Engineer: The surface this minibinder covers is a mostly helical face of a Campylobacter tetratricopeptide repeat protein.

The target sequence is MVKFTLVGYLLGCANLGSLYEQGLGVKKDAQKAGEIWRKACEAKDGMSCFNLGTLYYNAMLGEKDVANAKNYLQKACAYGWNDGCEAAEAIEKAVKR

The starting binder is QQQQQLQQLMAMAMPMAQEMMNAMRRNEDDDDDDDDSKISKYLLRGKYKQMQMLIKKLKKLLQ

Predicted complex (target, then binder):
């Protein structure tokens, strides 16, 4: 918590959220990861947008939310994280069928 | 103390990255047409890339 504040600063928001998502050095907490990534995505961090999309797609914050997953993956793409482009496009094609 | 914490994170992250790589190799060998599987493959690849970047950053901080 406070003891990870400096380490979190050194790693950045996308990585800090991943520590909580995976339980690396902290208790696994997908809700906390989502909070971190939402704020970072609002600040146009593409990696965090991508990660938030994965939480929605994999039902880590509640029920699976494909619409939100696509929305955040599209933002990841727009902010320079190319894997977001490919994942969002794959969802788009699946939905159109 | 900080360095010890970073070393512990590295020790946990490296096996996780290996498991992601193993899963990606299994997916490459699958002949699958399922839309969910295709989407999941893109998501795993992106997460693996981020895990590798984390490991590289941890190595740099430990130097």
């Amino acid at each position: 918590m406070v003891k990870f504040t400096l380490v979190g600063y050194l790693l950045g928001c996308a990585n800090l959220g991943s520590l909580y998502e995976q339980g690396l050095g902290v208790k696994k907490d997908a809700q906390k990861a989502g909070e971190i990534w939402r704020k970072a995505c609002e600040a146009k961090d593409g990696m965090s947008c991508f990660n938030l999309g994965t939480l929605y797609y994999n039902a880590m914050l509640g029920e699976k939310d494909v619409a939100n997953a696509k929305n955040y993956l599209q933002k990841a793409c727009a902010y320079g994280w190319n894997d977001g482009c490919e994942a969002a496009e794959a969802i788009e094609k699946a939905v159109k069928r | 103390q900080q360095q010890q914490q970073l070393q512990q994170l590295m020790a946990m992250a490296m096996p996780m990255a290996q498991e992601m790589m193993n899963a990606m190799r299994r997916n490459e060998d699958d002949d699958d047409d399922d839309d969910d599987s295709k989407i999941s493959k893109y998501l795993l690849r992106g997460k693996y890339k981020q895990m590798q970047m984390l490991i590289k950053k941890l190595k740099k901080l430990l130097q």

What does that face offer?

Analyst: Binder helix 1 lies on a hydrophobic patch that includes target V7, L19 and L24. Helix 2 crosses the target's aromatic F50, Y57 and W81, with acidic E21, D83 and E86 nearby. Every structure and outcome here is predicted, and none is measured. Each design is made from the best so far, the incumbent, and compared with it.

Engineer: Is the binder with Y42→H and R45→T better than the incumbent?

Analyst: No, they are predicted to be on par. Histidine keeps tyrosine's contacts with target E86 and A87 but loses A90. Threonine gives up arginine's salt bridges to target D83 and E86, which suggests those are dispensable. The starting design stays.

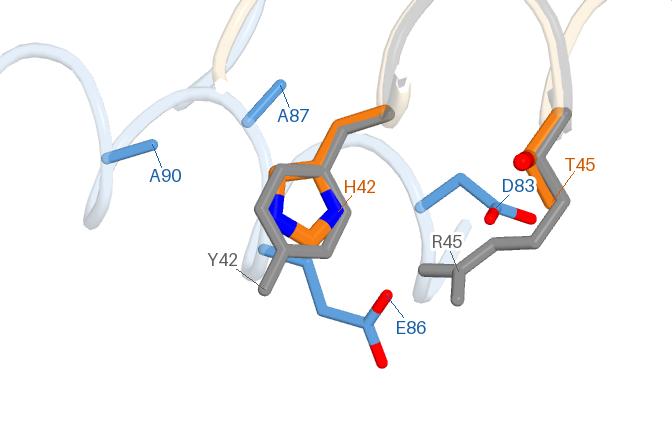
Y42→H and R45→T, with old side chains gray, new ones orange, and target D83, E86, A87 and A90 blue. These views use one predicted model apiece and draw its polar contacts as dashes; the discussion ignores those that don't recur across predictions.

Engineer: Label Q5→I with K47→S as a gain, a loss or neutral.

Analyst: A predicted loss. Binder K47 pairs with target E21, hydrogen-bonds to N51 and rests against F50 and T54, whereas serine only grazes F50. Binder I5 keeps target V7 but loses F4, and binder L6 comes off V7. Losing lysine's reach and charge is a plausible cause, though either substitution may contribute.

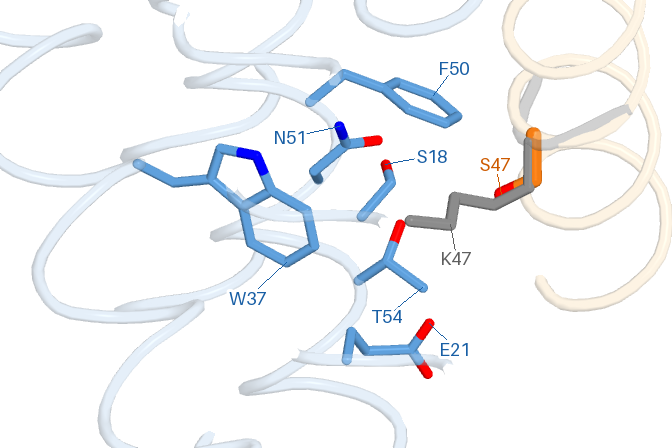
K47→S with target E21, F50, N51 and T54.

Engineer: Is D36→T with L61→F favourable or unfavourable?

Analyst: Unfavourable, as modelled. Binder D36 has a hydrogen bond to target Y57 and a salt bridge to K64, and the uncharged threonine makes neither. Phenylalanine settles against target L10, which leucine hardly reaches, but apparently that does not compensate.

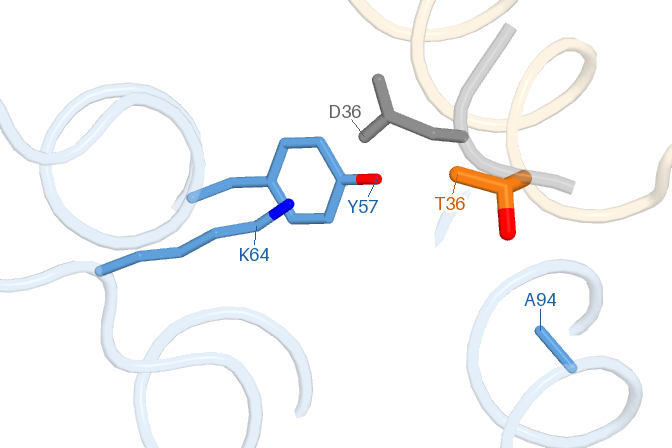
D36→T with target Y57, K64 and A94.

Engineer: Do I39→V and K49→Q raise affinity?

Analyst: No, they reduce predicted affinity. Valine meets the same target residues as isoleucine, Y57, A90 and I91, with less bulk. Glutamine stays against target W81 but loses lysine's salt bridge to D83, and binder L6 leaves target V7. Looser packing or the missing charge could be responsible.

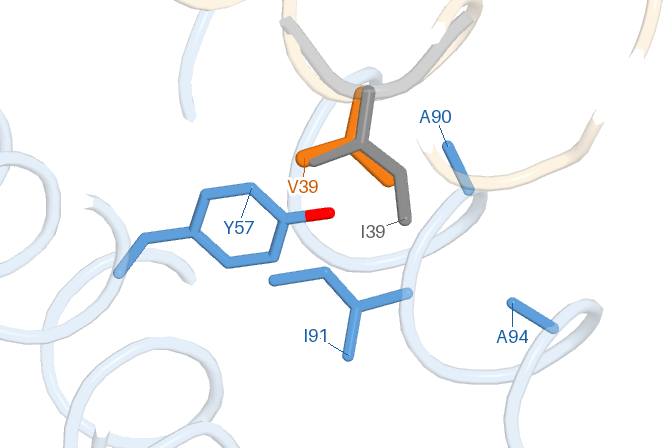
I39→V with target Y57, A90 and I91.

Engineer: Is L43→K with L61→Q an improvement on the incumbent?

Analyst: No, it is predicted to be a large step backward. The design cannot be placed reliably on the target, so there are no new contacts to read. In the incumbent, L43 nestles among target F50, T54, Y57 and L73, while L61 only brushes target L10 and L11. Burying a charge in that largely nonpolar pocket at binder position 43 is the likelier problem.

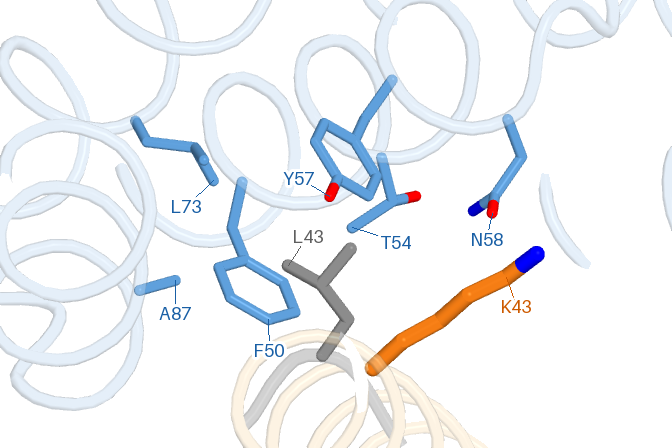
L43→K with target F50, T54, Y57 and L73.

Engineer: Tell me if Y42→W with Q50→E compromises binding.

Analyst: Yes, predicted binding is badly compromised. Binder Q50 lies against target W81 and hydrogen-bonds to N51 and the M47 backbone. Glutamate trades these for bonds to target N15 and S18, while tryptophan loses tyrosine's contact with A90. Unlike glutamine, a charged glutamate side chain cannot donate hydrogen bonds, which may explain the shift, but its effect is not isolated.

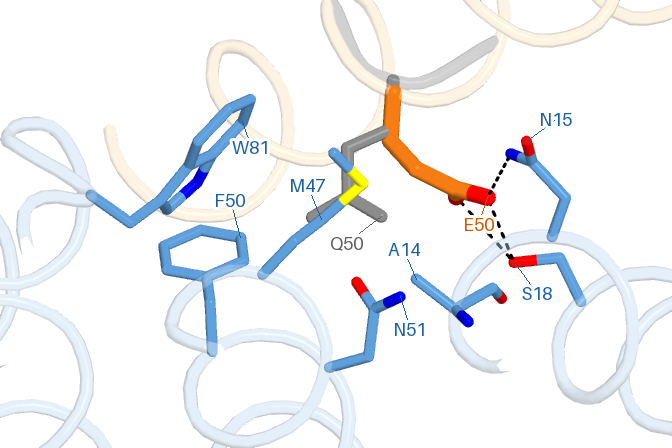
Q50→E with target N15, S18, M47, N51 and W81.

Engineer: Does L43→F with L54→M make a better binder?

Analyst: Yes, it is predicted to be better and becomes the incumbent. Phenylalanine keeps leucine's contacts with target T54, Y57 and L73, and exchanges F50 for A87. Methionine keeps target L11 and N15 and extends to L19. Binder L58 also gains target L11, while binder K47 leaves F50. The larger ring and longer chain probably fill these sites more fully, though the credit cannot be divided.

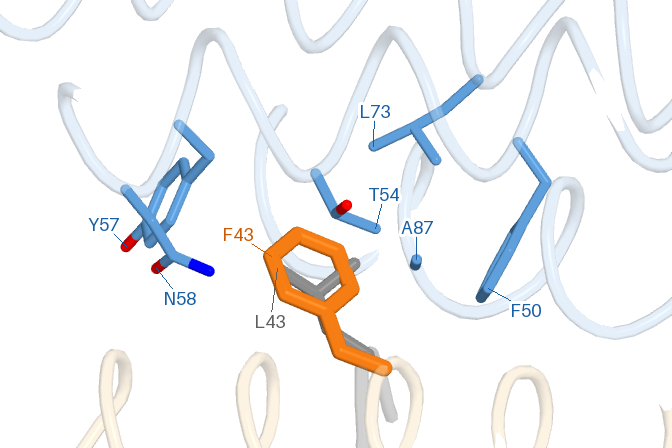
L43→F with target F50, T54, Y57, L73 and A87.

Engineer: Is K38→I with K47→M a gain, a loss or neutral?

Analyst: A loss in computed binding. Binder position 38 goes from no stable contact to skimming target A90. Methionine approaches lysine's length, yet loses the salt bridge to target E21, the hydrogen bond to N51 and the packing on T54. Together with the serine design, this suggests lysine's charged tip matters.

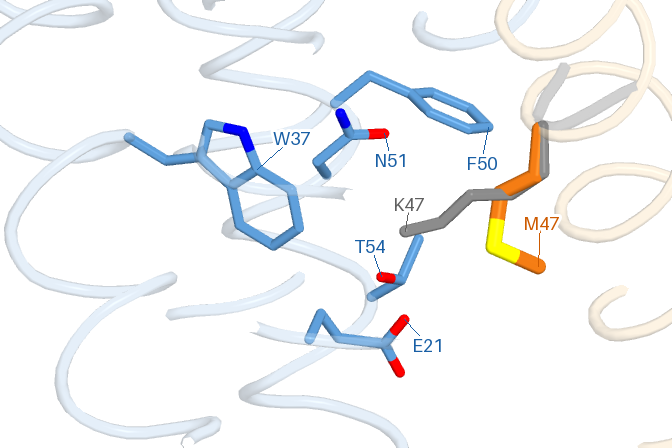
K47→M with target E21, F50, N51 and T54.

Engineer: State whether Q2→D with L6→M is favourable or unfavourable.

Analyst: Neither; the prediction looks neutral. Aspartate, like glutamine, makes only glancing contact around target L6, and methionine rests on target V7 as leucine does. The interface changes little, and neither substitution is kept.

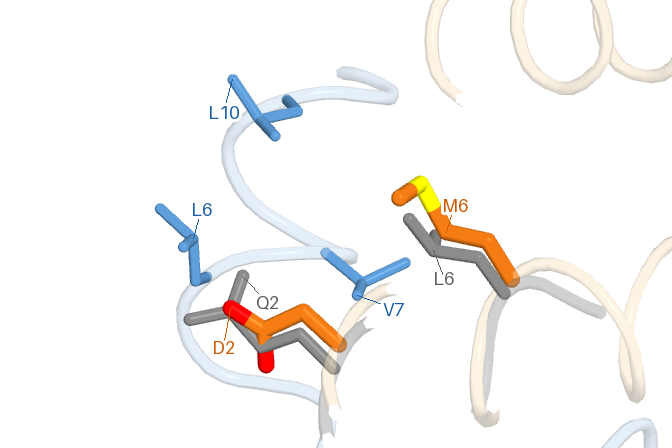
Q2→D and L6→M on the binder, with target L6, V7 and L10.

Engineer: Are Q2→L and Y42→I a gain-of-affinity pair?

Analyst: Yes, predicted affinity improves, and both are carried forward. Leucine packs against target L6 and L10, which glutamine scarcely touches. Isoleucine keeps tyrosine's contacts with target E86 and A87 and swaps A90 for D83, while binder F43 picks up target F50. Matching a leucine to the target's leucines plausibly helps, but so might the repacking along helix 2.

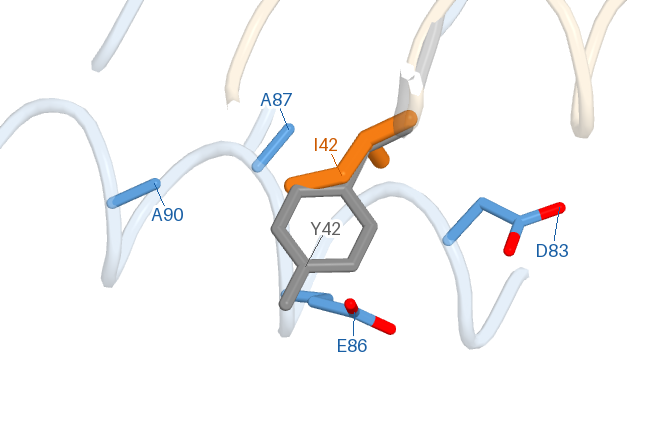
Y42→I with target D83, E86, A87 and A90.

Engineer: Does L9→I with I39→K improve on this incumbent?

Analyst: No, it is modelled as a step backward. Binder I9 keeps target L19 and L24 and adds F4, though binder M16 loses L24. Lysine stays on target Y57 and I91 but loses A90. It finds no acidic partner there, so its charge may be the liability.

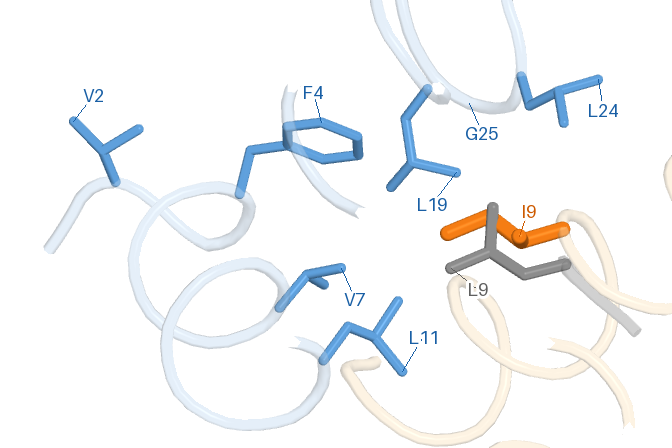
L9→I with target F4, L19 and L24.

Engineer: Do M14→Q and M16→R compromise binding?

Analyst: No, binding is expected to stay intact. Neither residue at binder position 14 makes lasting contact. Arginine loses methionine's packing on target L24 but adds a hydrogen bond to Q22, perhaps an even trade. The incumbent stays.

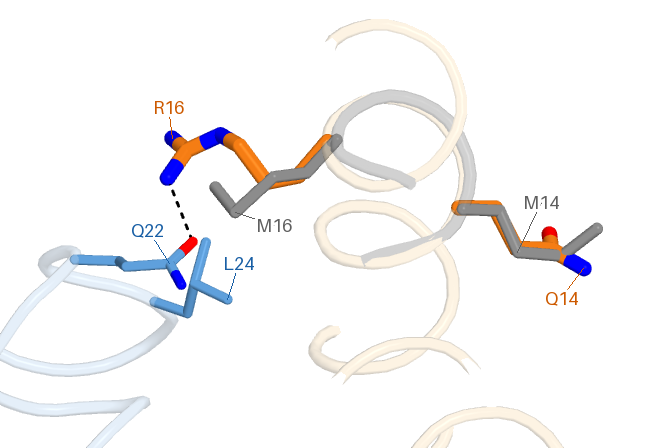
M16→R and M14→Q with target Q22 and L24.

Engineer: Is the design with P15→A and R45→K a better binder?

Analyst: No, the predictions put it level with the incumbent, which stays. Neither proline nor alanine steadily engages the target. Lysine preserves arginine's positive charge and its salt bridges to target D83 and E86. Elsewhere, binder K47 gains a hydrogen bond to target T54, and binder M16 loses target L24.

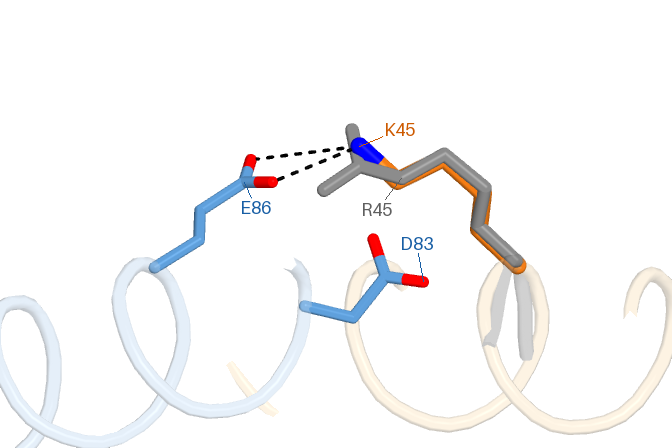
R45→K with target D83 and E86.

Engineer: How would you label M10→L with K57→Q: gain, loss or neutral?

Analyst: Neutral by prediction, so neither is kept. Binder position 10 stays clear of the interface. Glutamine lies on target L11 as lysine does, moves its hydrogen bond from the backbone of L11 to that of L10, and also bonds to N15. Binder Q50 loses its bond to the target M47 backbone, so the changes may cancel.

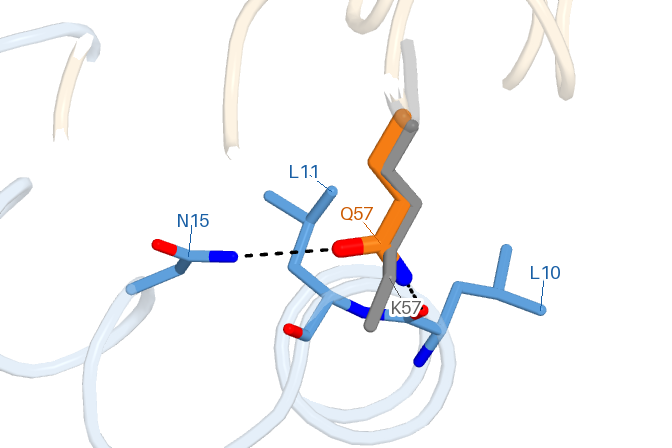
K57→Q with target L10, L11 and N15.

Engineer: Is R45→K with M51→Y favourable or unfavourable?

Analyst: Neither; computed binding is about the same. Lysine again keeps the salt bridges to target D83 and E86. Tyrosine reaches target S18, where methionine has no steady contact, while binder K47 slips off target T54. The added contact brings no evident net benefit, and the incumbent stands.

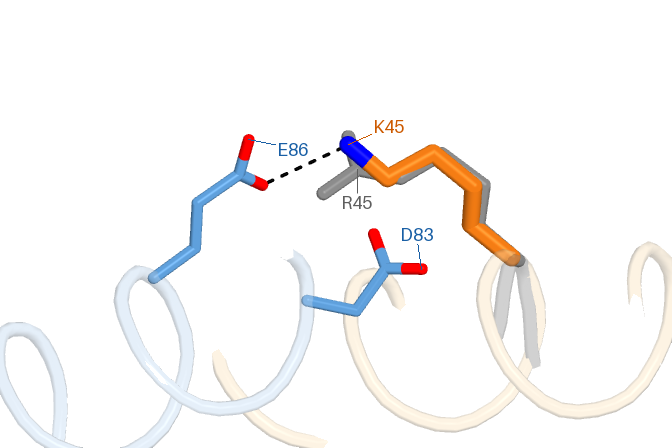
R45→K beside target D83 and E86.

Engineer: Does L9→F with I39→K increase affinity?

Analyst: No, predicted affinity falls sharply. Phenylalanine adds target V7 and G25 to leucine's L19 and L24. Lysine keeps isoleucine's neighbours and hydrogen-bonds to target Y57, but binder D36 loses its salt bridge to target K64. The same lysine paired with L9→I fares less badly, so the ring may be too bulky here despite its extra contacts.

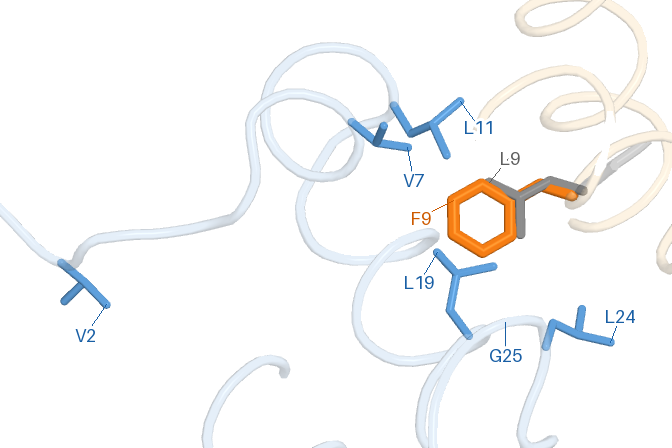
L9→F with target V7, L19, L24 and G25.

Engineer: Would L9→K with I42→M be an improvement?

Analyst: No, a large step backward is predicted. Lysine takes leucine's place against target L19 and L24, bringing charge to a greasy patch, which is probably costly. Methionine exchanges target D83 for A90. Binder F43 also loses target F50, and binder M54 loses target L19, so the damage may be spread across the interface.

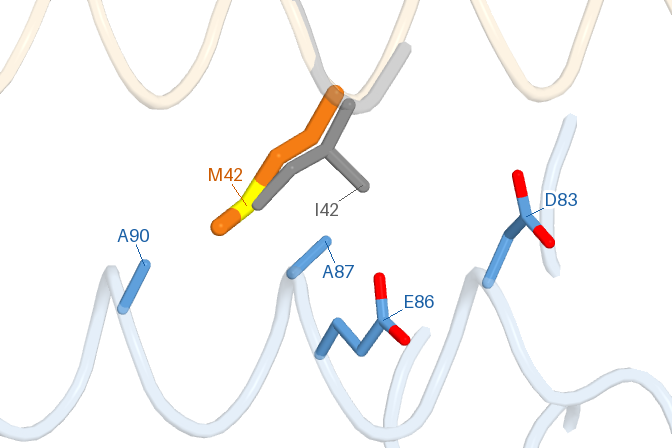
I42→M with target D83, E86, A87 and A90.

Engineer: Tell me whether D36→W with I39→S compromises binding.

Analyst: Yes, modelled binding is weaker. Tryptophan leans on target Y57 but lacks aspartate's hydrogen bond to it and the salt bridge to K64. Small, polar serine hardly reaches target Y57, A90 and I91, which isoleucine covers. Either loss could account for the result.

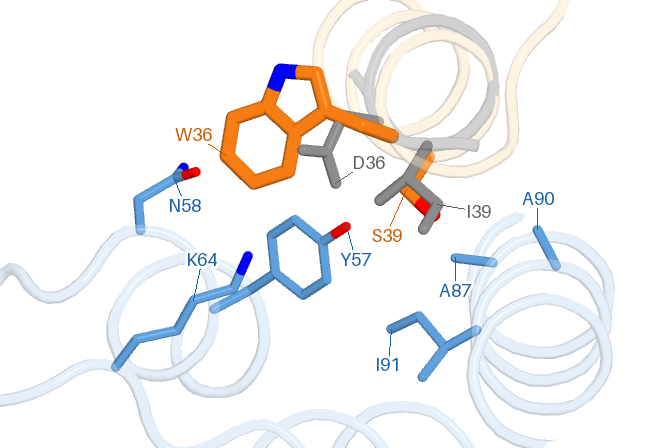
I39→S and D36→W with target Y57, K64, A90 and I91.

Engineer: Which design is best overall?

Analyst: The one carrying Q2→L, Y42→I, L43→F and L54→M. It is predicted to bind better than the start, with a confidently modelled interface.

Its sequence is QLQQQLQQLMAMAMPMAQEMMNAMRRNEDDDDDDDDSKISKIFLRGKYKQMQMMIKKLKKLLQ

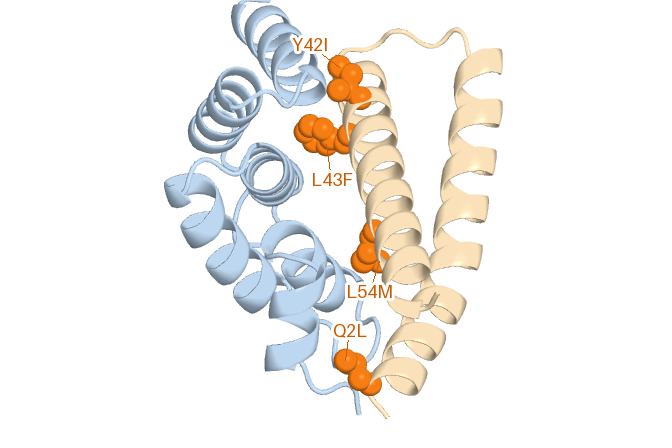
The whole final complex, with the target pale blue, the binder pale orange, and side chains that differ from the start as orange spheres.

Engineer: What does this target want from a binder?

Analyst: The predictions favour well-fitted hydrophobic side chains on both helices. On helix 2, that means F43 in the pocket of target F50, T54, Y57, L73 and A87, with binder I39 and I42 alongside, and M54 against target L11 and L19. On helix 1, it means L2 against target L6 and L10, and L9 against target L19 and L24.

They also favour keeping specific polar partners: binder D36 for target Y57 and K64, binder K47 for target E21 and N51, and binder Q50 for target N51 and the M47 backbone. Binder K49, paired with target D83, may belong with them. Binder positions 16, 45 and 57 tolerate the alternatives tried, as do the more peripheral 10, 14, 15 and 51.

Since the substitutions come in pairs, rules for single positions remain inferences. On that footing, the predictions argue against lysine at binder positions 9, 39 or 43, an aromatic ring at 9, a smaller side chain at 39, glutamate at 50, and removing the charge at 36 or 47.